User: What surface does this minibinder cover on its target, an archaeal SWIM-type domain-containing protein?

The target is MCNLDKAFQKFEECMIKKGKSLSFIKRCRKRLRDVVKVKENMWIVKGRPSLGDWYSAYIVVYIEEKKRYMCSCQSPERAFSGKRRKELCSHVGAVILYNMVHRNEHAY

The starting binder is NEIEIELKSGRKATLYILKNGVLAVGEGSVKDIFRFPRHIQVWKEGDEYVAIDFKKDRKKRRFKTLDELVEYLRTLN

In silico complex, binder last:
Amino acid sequence: MCNLDKAFQKFEECMIKKGKSLSFIKRCRKRLRDVVKVKENMWIVKGRPSLGDWYSAYIVVYIEEKKRYMCSCQSPERAFSGKRRKELCSHVGAVILYNMVHRNEHAY
Amino acid sequence: NEIEIELKSGRKATLYILKNGVLAVGEGSVKDIFRFPRHIQVWKEGDEYVAIDFKKDRKKRRFKTLDELVEYLRTLN
Repeated sequence: MCNLDKAFQKFEECMIKKGKSLSFIKRCRKRLRDVVKVKENMWIVKGRPSLGDWYSAYIVVYIEEKKRYMCSCQSPERAFSGKRRKELCSHVGAVILYNMVHRNEHAY
Repeated sequence: NEIEIELKSGRKATLYILKNGVLAVGEGSVKDIFRFPRHIQVWKEGDEYVAIDFKKDRKKRRFKTLDELVEYLRTLN
């Protein structure tokens, strides 16, 4: 069994515990090849219209003092309710998966 | 790879040019990405660079060279 399969299994278990659907997990896996680490705590995820994306690229950051990921898809202009209802998006999910797969690897 | 751009307002943005061909524009540091997000989307279509500023006029602008794209980005507030 390769390390990739272990990473996928770990990711799947984690996301199910967070209440995410199998379709959400599948979308994150489809995005994996589109994730590029650009800095410590910053990744860029290519936008895919077939996955419902409006933007050509999404910037994902991890905020150390809040222990939380954030994605540029969660900007005020795209939030309908004005409430802090944004849950884990598949861009962030893909980054989490990327980190499980590429432990301690650097951006290109 | 990365081009730092000072906007007319004095704010700084970074144009990311990734090896997988993806372009992205982000403002300032990691902390600033969401404080005043600028919705500038940039990409390539064939040999041209394309930009849209979703916060302003949402018009597609086309540039033949990277230098022309960078000059446009410098004109933003």

Expert: It covers a largely hydrophobic strand surface, including the target's Val38, Ile44, Ile59 and Val61, and a neighbouring loop bearing Trp54, Tyr55 and Ser56. All structures and binding outcomes here are computed, and none is measured.

User: With the start as the working design, what about swapping binder Val22 to Ile? This strand residue rests against the target's Lys46.

Expert: Predicted binding is much weaker, and the candidate has no reliable placement on the target. Ile adds only one carbon, so space here may be tight.

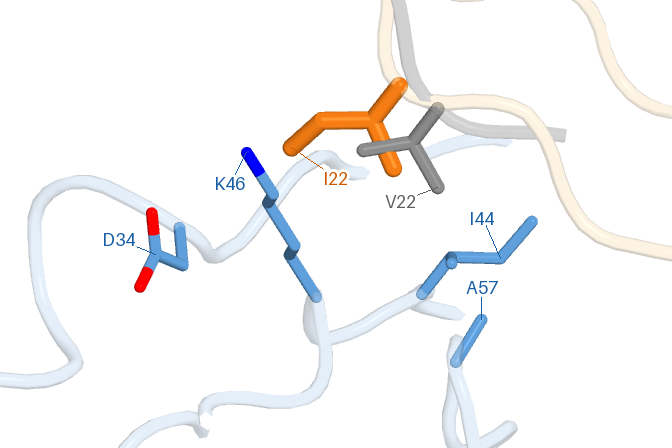
Val22 to Ile near the target's Ile44 and Lys46, with the old side chain gray, the new one orange and target residues blue. In every panel, a dashed line is a polar contact in that particular model; the text follows the consensus of the predictions, so the two can differ.

User: And Tyr16 to His? From its strand, the tyrosine lies on the target's Val38, Met42 and Ile44.

Expert: The swap greatly weakens predicted binding and leaves the pose uncertain. A smaller, more polar ring probably covers that hydrophobic patch poorly.

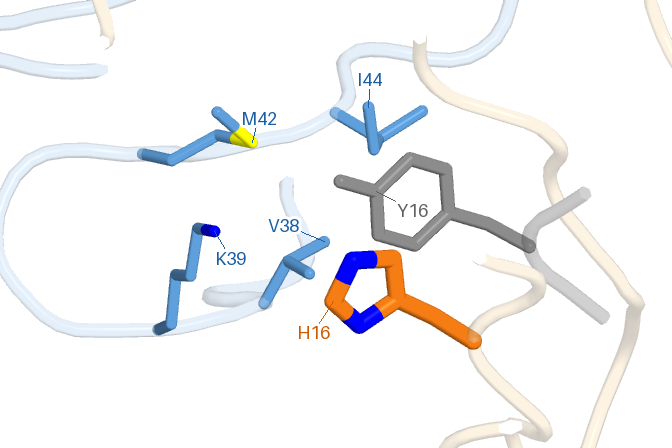
Tyr16 to His beside the target's Val38, Met42 and Ile44.

User: What about Val42 to Ser with Phe54 to His? The backbone of strand residue Val42 hydrogen-bonds to target Ser56, while loop residue Phe54 meets target Trp54 and Tyr55.

Expert: Predicted binding is far weaker, with no dependable complex. Ser favors strands less than Val, and His offers less hydrophobic surface than Phe, so either could be responsible.

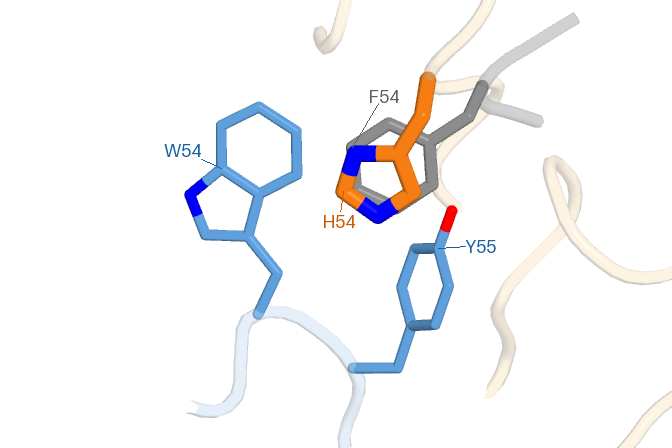
Phe54 to His by the target's Trp54 and Tyr55.

User: Suppose we swap Tyr16 to Lys, where the ring covers target Val38, Met42 and Ile44?

Expert: This gives much weaker predicted binding and no clear docking position. A flexible, charged chain seems a poor substitute for a flat ring on nonpolar side chains.

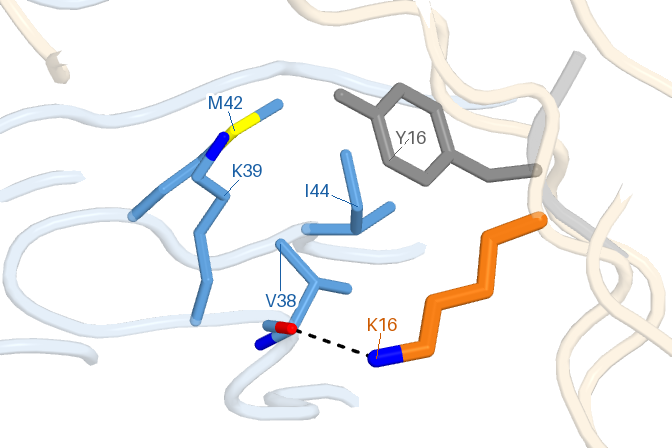
Tyr16 to Lys near the target's Val38, Lys39, Met42 and Ile44.

User: How does Gln41 to Gly fare? This strand glutamine leans on target Tyr55 and hydrogen-bonds to Ser56, including its backbone.

Expert: Predicted binding weakens sharply, and the binder cannot be placed with confidence. Gly has no side chain for those contacts and may also loosen the strand.

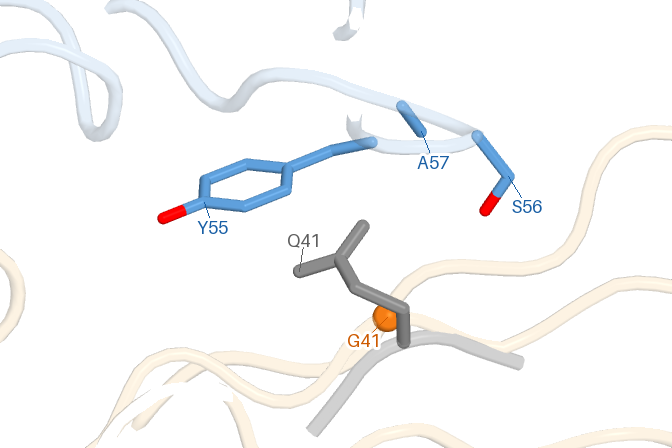
Gln41 to Gly beside the target's Tyr55, Ser56 and Ala57.

User: And Gln41 to Tyr, at that same contact with target Tyr55 and Ser56?

Expert: Again predicted binding is much weaker, with an unresolved pose. Tyr can hydrogen-bond, but its hydroxyl sits beyond a bulky ring, probably out of position for Ser56.

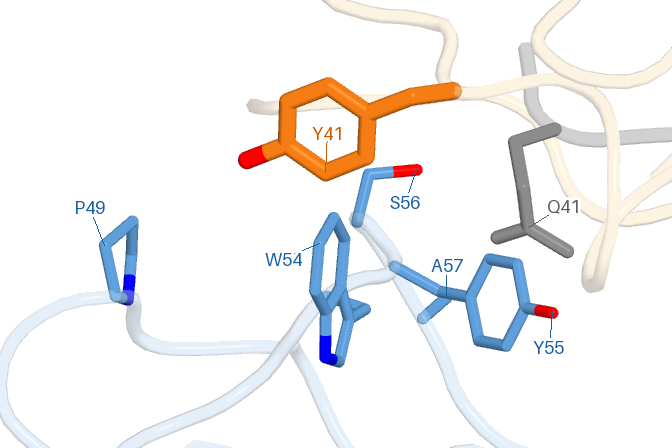
Gln41 to Tyr by the target's Trp54, Tyr55 and Ser56.

User: What about Phe54 to Tyr, where the binder's ring meets target Trp54 and Tyr55?

Expert: Predicted binding is stronger, and this candidate becomes the working design. The new ring packs against Tyr55, though not steadily against Trp54. Its hydroxyl may suit a partly exposed spot, but the contacts don't explain the gain.

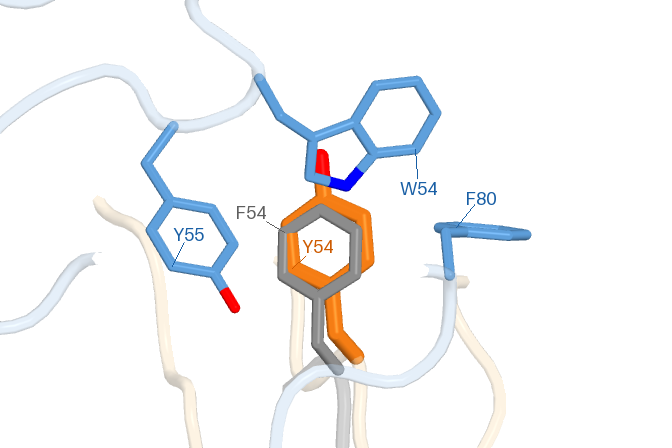
Phe54 to Tyr near the target's Trp54, Tyr55 and Phe80.

User: Take Tyr16 to Arg with Lys55 to Glu. Tyr16 covers target Val38, Met42 and Ile44, and the binder's loop residue Lys55 forms a salt bridge with target Glu77.

Expert: The pair makes predicted binding far weaker, and no trustworthy pose emerges. Arg brings charge to a hydrophobic patch, while Glu could repel Glu77. Their effects can't be separated.

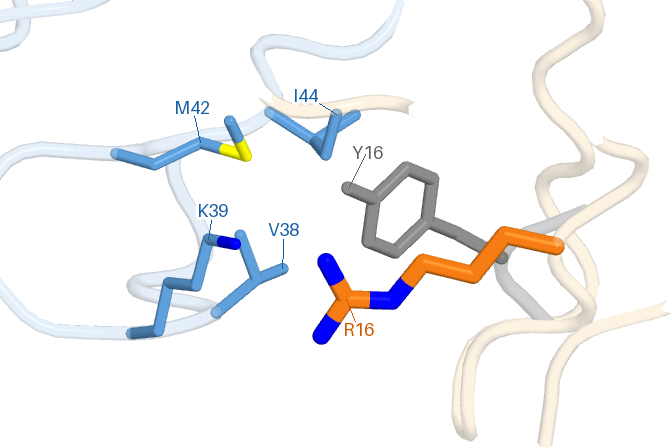
Tyr16 to Arg beside the target's Val38, Met42 and Ile44.

User: And Val22 to Glu with Pro37 to Arg? Val22 touches target Lys46, and Pro37, in the binder's helix, only grazes target Glu77.

Expert: Predicted binding is much weaker, with the placement in doubt. Each new residue could in principle pair with an opposite charge, but either longer side chain might fit badly.

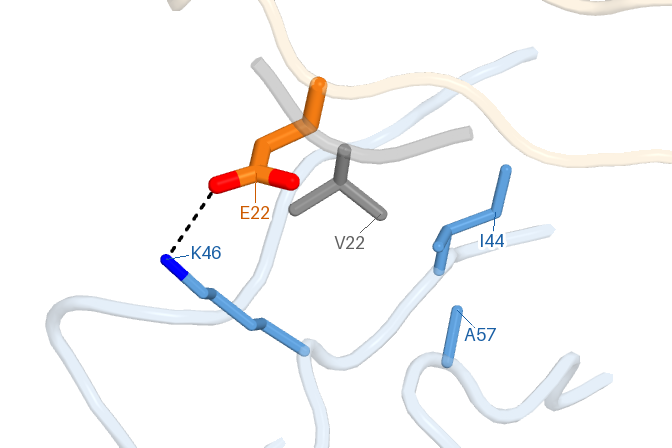
Val22 to Glu near the target's Ile44, Lys46 and Ala57.

User: What does Pro37 to Ala do, given the proline's faint contact with target Glu77?

Expert: It strengthens predicted binding and joins Tyr54 in the working design. Ala37 packs against target Ile59, and binder Arg38 gains a hydrogen bond to the backbone of target Gln74. Removing proline's constraint plausibly lets the helix settle closer.

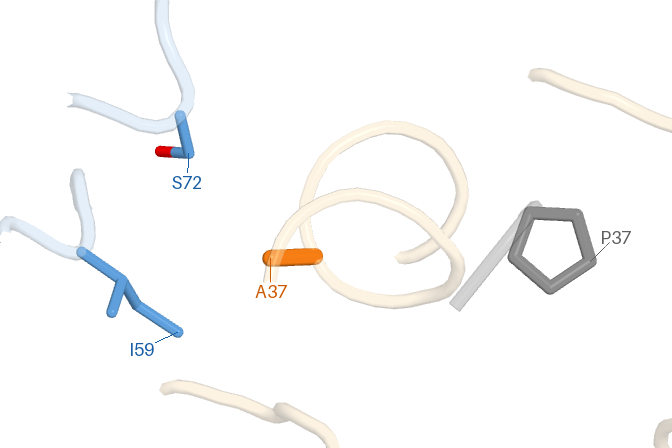
Pro37 to Ala near the target's Ile59 and Ser72, with the old binder laid onto the new pose.

User: How about Ala37 to Val with Val42 to Ala? Ala37 sits on target Ile59, and Val42 makes its backbone bond to target Ser56.

Expert: Much weaker predicted binding follows. Val37 has no lasting target contact, Ala42 merely brushes Ser56, and binder Arg38 loses a backbone bond to target Tyr55. Binder Glu2 gains a salt bridge with target Lys39, and binder Phe34 reaches target Pro76, without compensating. Branched Val may suit the helix poorly, or Ala the strand.

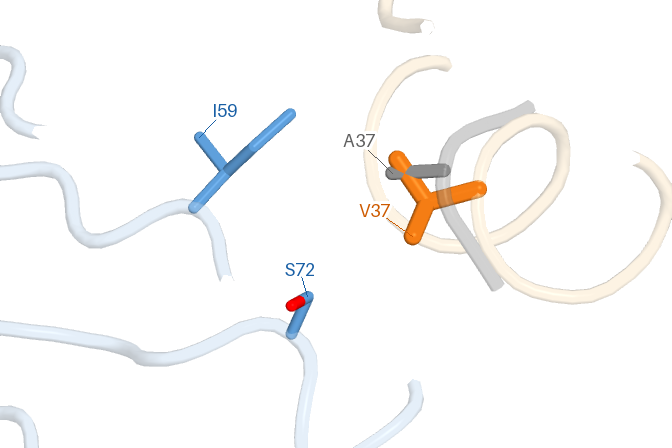
Ala37 to Val by the target's Ile59 and Ser72.

User: And Gln41 to Asp, where the amide meets target Tyr55 and Ser56?

Expert: Predicted binding is about the same, so the working design keeps Gln. Asp preserves the hydrogen bonds and packs against both residues, suggesting that a short polar group suffices. Elsewhere, contact with target Ile44 shifts from binder Tyr16 and Leu18 to Leu23 and Val25.

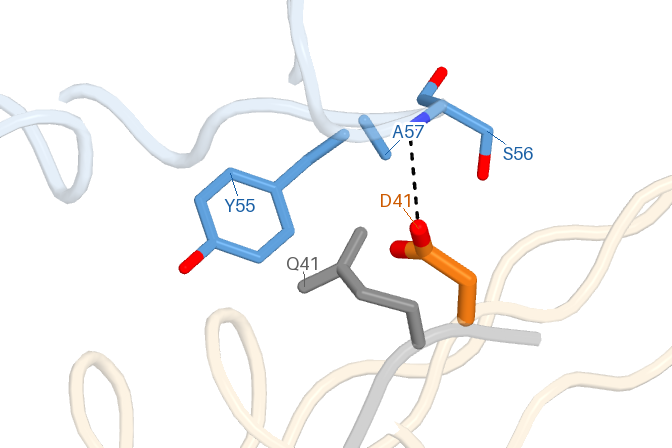
Gln41 to Asp beside the target's Tyr55, Ser56 and Ala57.

User: What about Lys31 to Arg? This helix residue pairs with target Glu65 in the starting design but has no steady partner in the working design.

Expert: The swap leaves predicted binding essentially unchanged and isn't kept. Arg finds no steady partner either, so exchanging these positive side chains probably matters little.

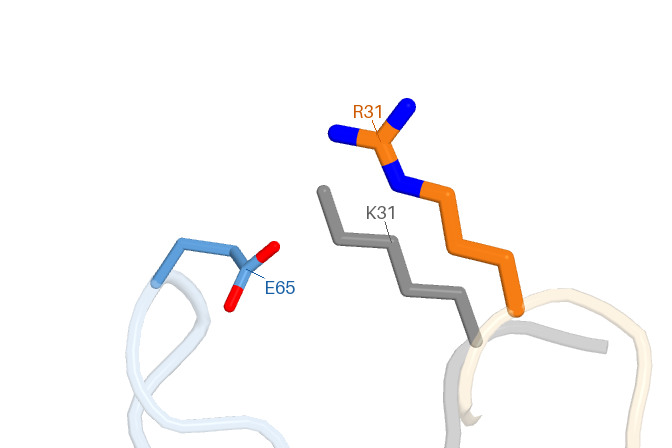
Lys31 to Arg near the target's Glu65.

User: Suppose we swap Gln41 to Phe, at the contact with target Tyr55 and Ser56?

Expert: Predicted binding becomes far weaker, and the arrangement is uncertain. Phe's ring cannot supply the hydrogen bonds to Ser56 and, like Tyr's, may crowd the loop.

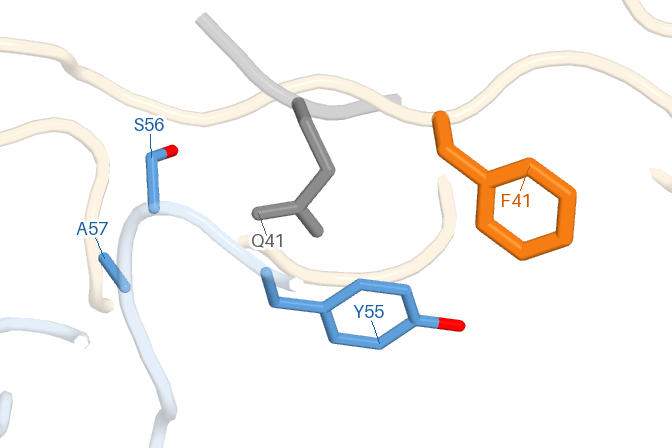
Gln41 to Phe by the target's Tyr55, Ser56 and Ala57, with the variant laid onto the earlier design's pose.

User: And Leu23 to Ala with Gln41 to Asp? Strand residue Leu23 skims target Ser56 and Ala57, while Gln41 touches Tyr55 and bonds to Ser56.

Expert: Predicted binding is stronger, and both swaps enter the working design. Ala23 packs against target Ile44, and Asp41 retains the Ser56 bonds. Binder Val25 gains target Ile44 and Ile59, and binder Lys31 reaches target Pro76, while Tyr16 and Leu18 give up some packing. Since Asp41 alone makes little difference, Ala23 probably tips the balance, alone or with Asp41, by letting the strand lie closer.

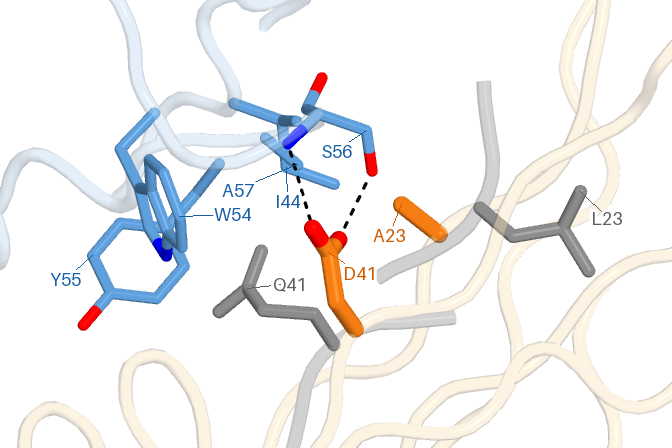
Leu23 to Ala and Gln41 to Asp near the target's Ile44, Tyr55, Ser56 and Ala57.

User: What about Leu18 to Gln? That strand leucine now only brushes target Val36.

Expert: There is no clear change in predicted binding, and Leu stays. Gln touches Val36 just as lightly, so this position seems peripheral.

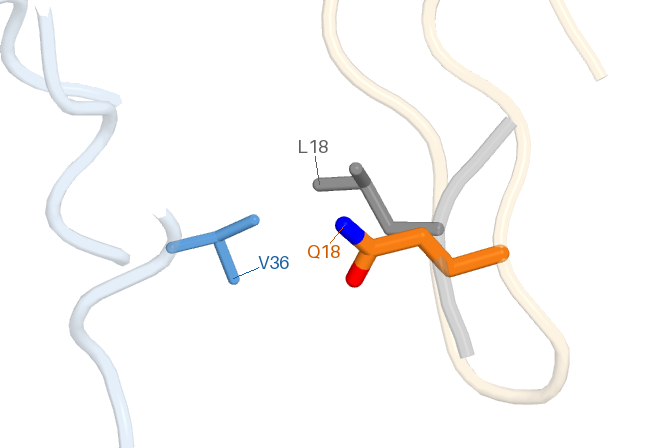
Leu18 to Gln beside the target's Val36.

User: How does Val42 to His fare, given the valine's backbone bond to target Ser56?

Expert: Predicted binding is weaker. That bond survives, but binder Val25 loses target Ile59, and binder Arg38 loses its backbone bond to target Tyr55. Val may support the strand's shape better, an indirect role that would also fit the paired swaps to Ser and Ala.

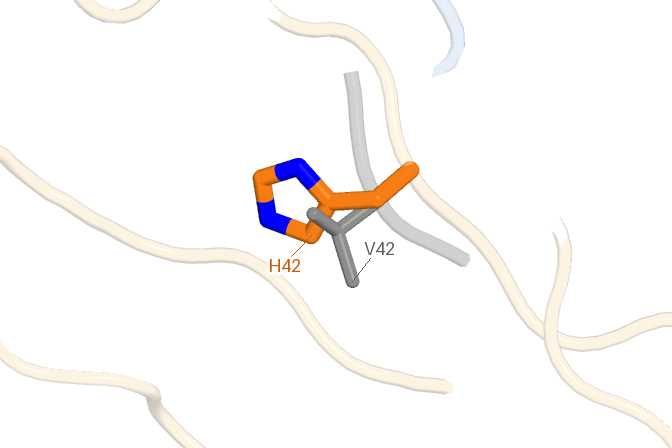
Val42 to His, with no target residue close enough to be drawn.

User: And Asp41 to Asn? The aspartate packs against target Tyr55 and Ser56 and hydrogen-bonds to Ser56.

Expert: Predicted binding holds about level, so Asp remains. Asn keeps the packing and the bond to Ser56's backbone, though the other Ser56 bond and binder Arg38's backbone bond to target Tyr55 lapse. A negative charge appears unnecessary here.

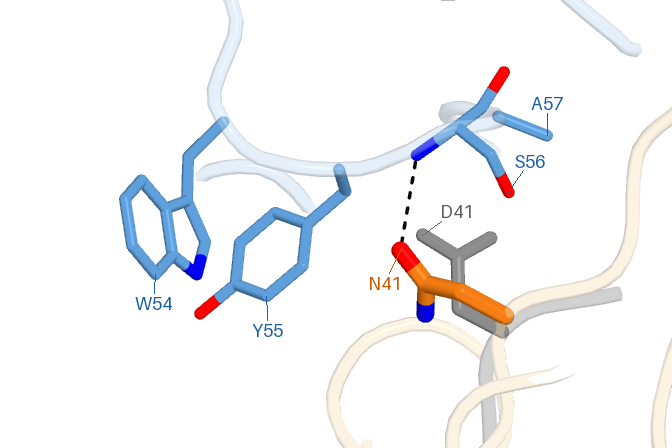
Asp41 to Asn by the target's Trp54, Tyr55, Ser56 and Ala57.

User: Which design is best overall?

Expert: The one combining Leu23 to Ala, Pro37 to Ala, Gln41 to Asp and Phe54 to Tyr. Its predicted binding is much stronger than the start's, and its interface is modelled with confidence.

Its sequence is NEIEIELKSGRKATLYILKNGVAAVGEGSVKDIFRFARHIDVWKEGDEYVAIDYKKDRKKRRFKTLDELVEYLRTLN

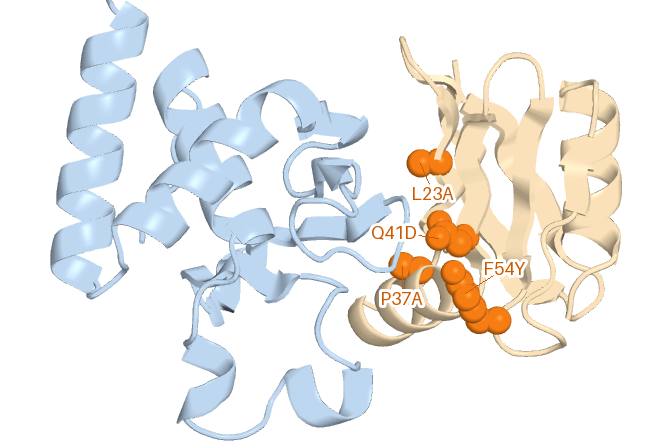
The whole final complex, with the target pale blue, the binder pale orange and side chains that differ from the start as orange spheres.

User: So what does this target want from a binder?

Expert: The predictions favor hydrophobic cover for the target's strands: binder Tyr16 on Val38 and Ile44, a small Ala23 on Ile44, and Val25 on Ile44 and Ile59. From the binder's helix, Val30, Ile33 and Phe34 cover target Ile59 and Val61, with Ala favored over Pro at binder position 37. Binder Arg38 bonds to the backbone of target Tyr55, Ser72 and Cys73.

At the target's loop, they favor Gln, Asp or Asn at binder position 41 to hydrogen-bond with Ser56, Val at 42 with its backbone bound to that serine, and Tyr at 54 against target Trp54 and Tyr55. They disfavor His or Lys at binder position 16, Ile at 22, Gly or an aromatic ring at 41, and His at 42.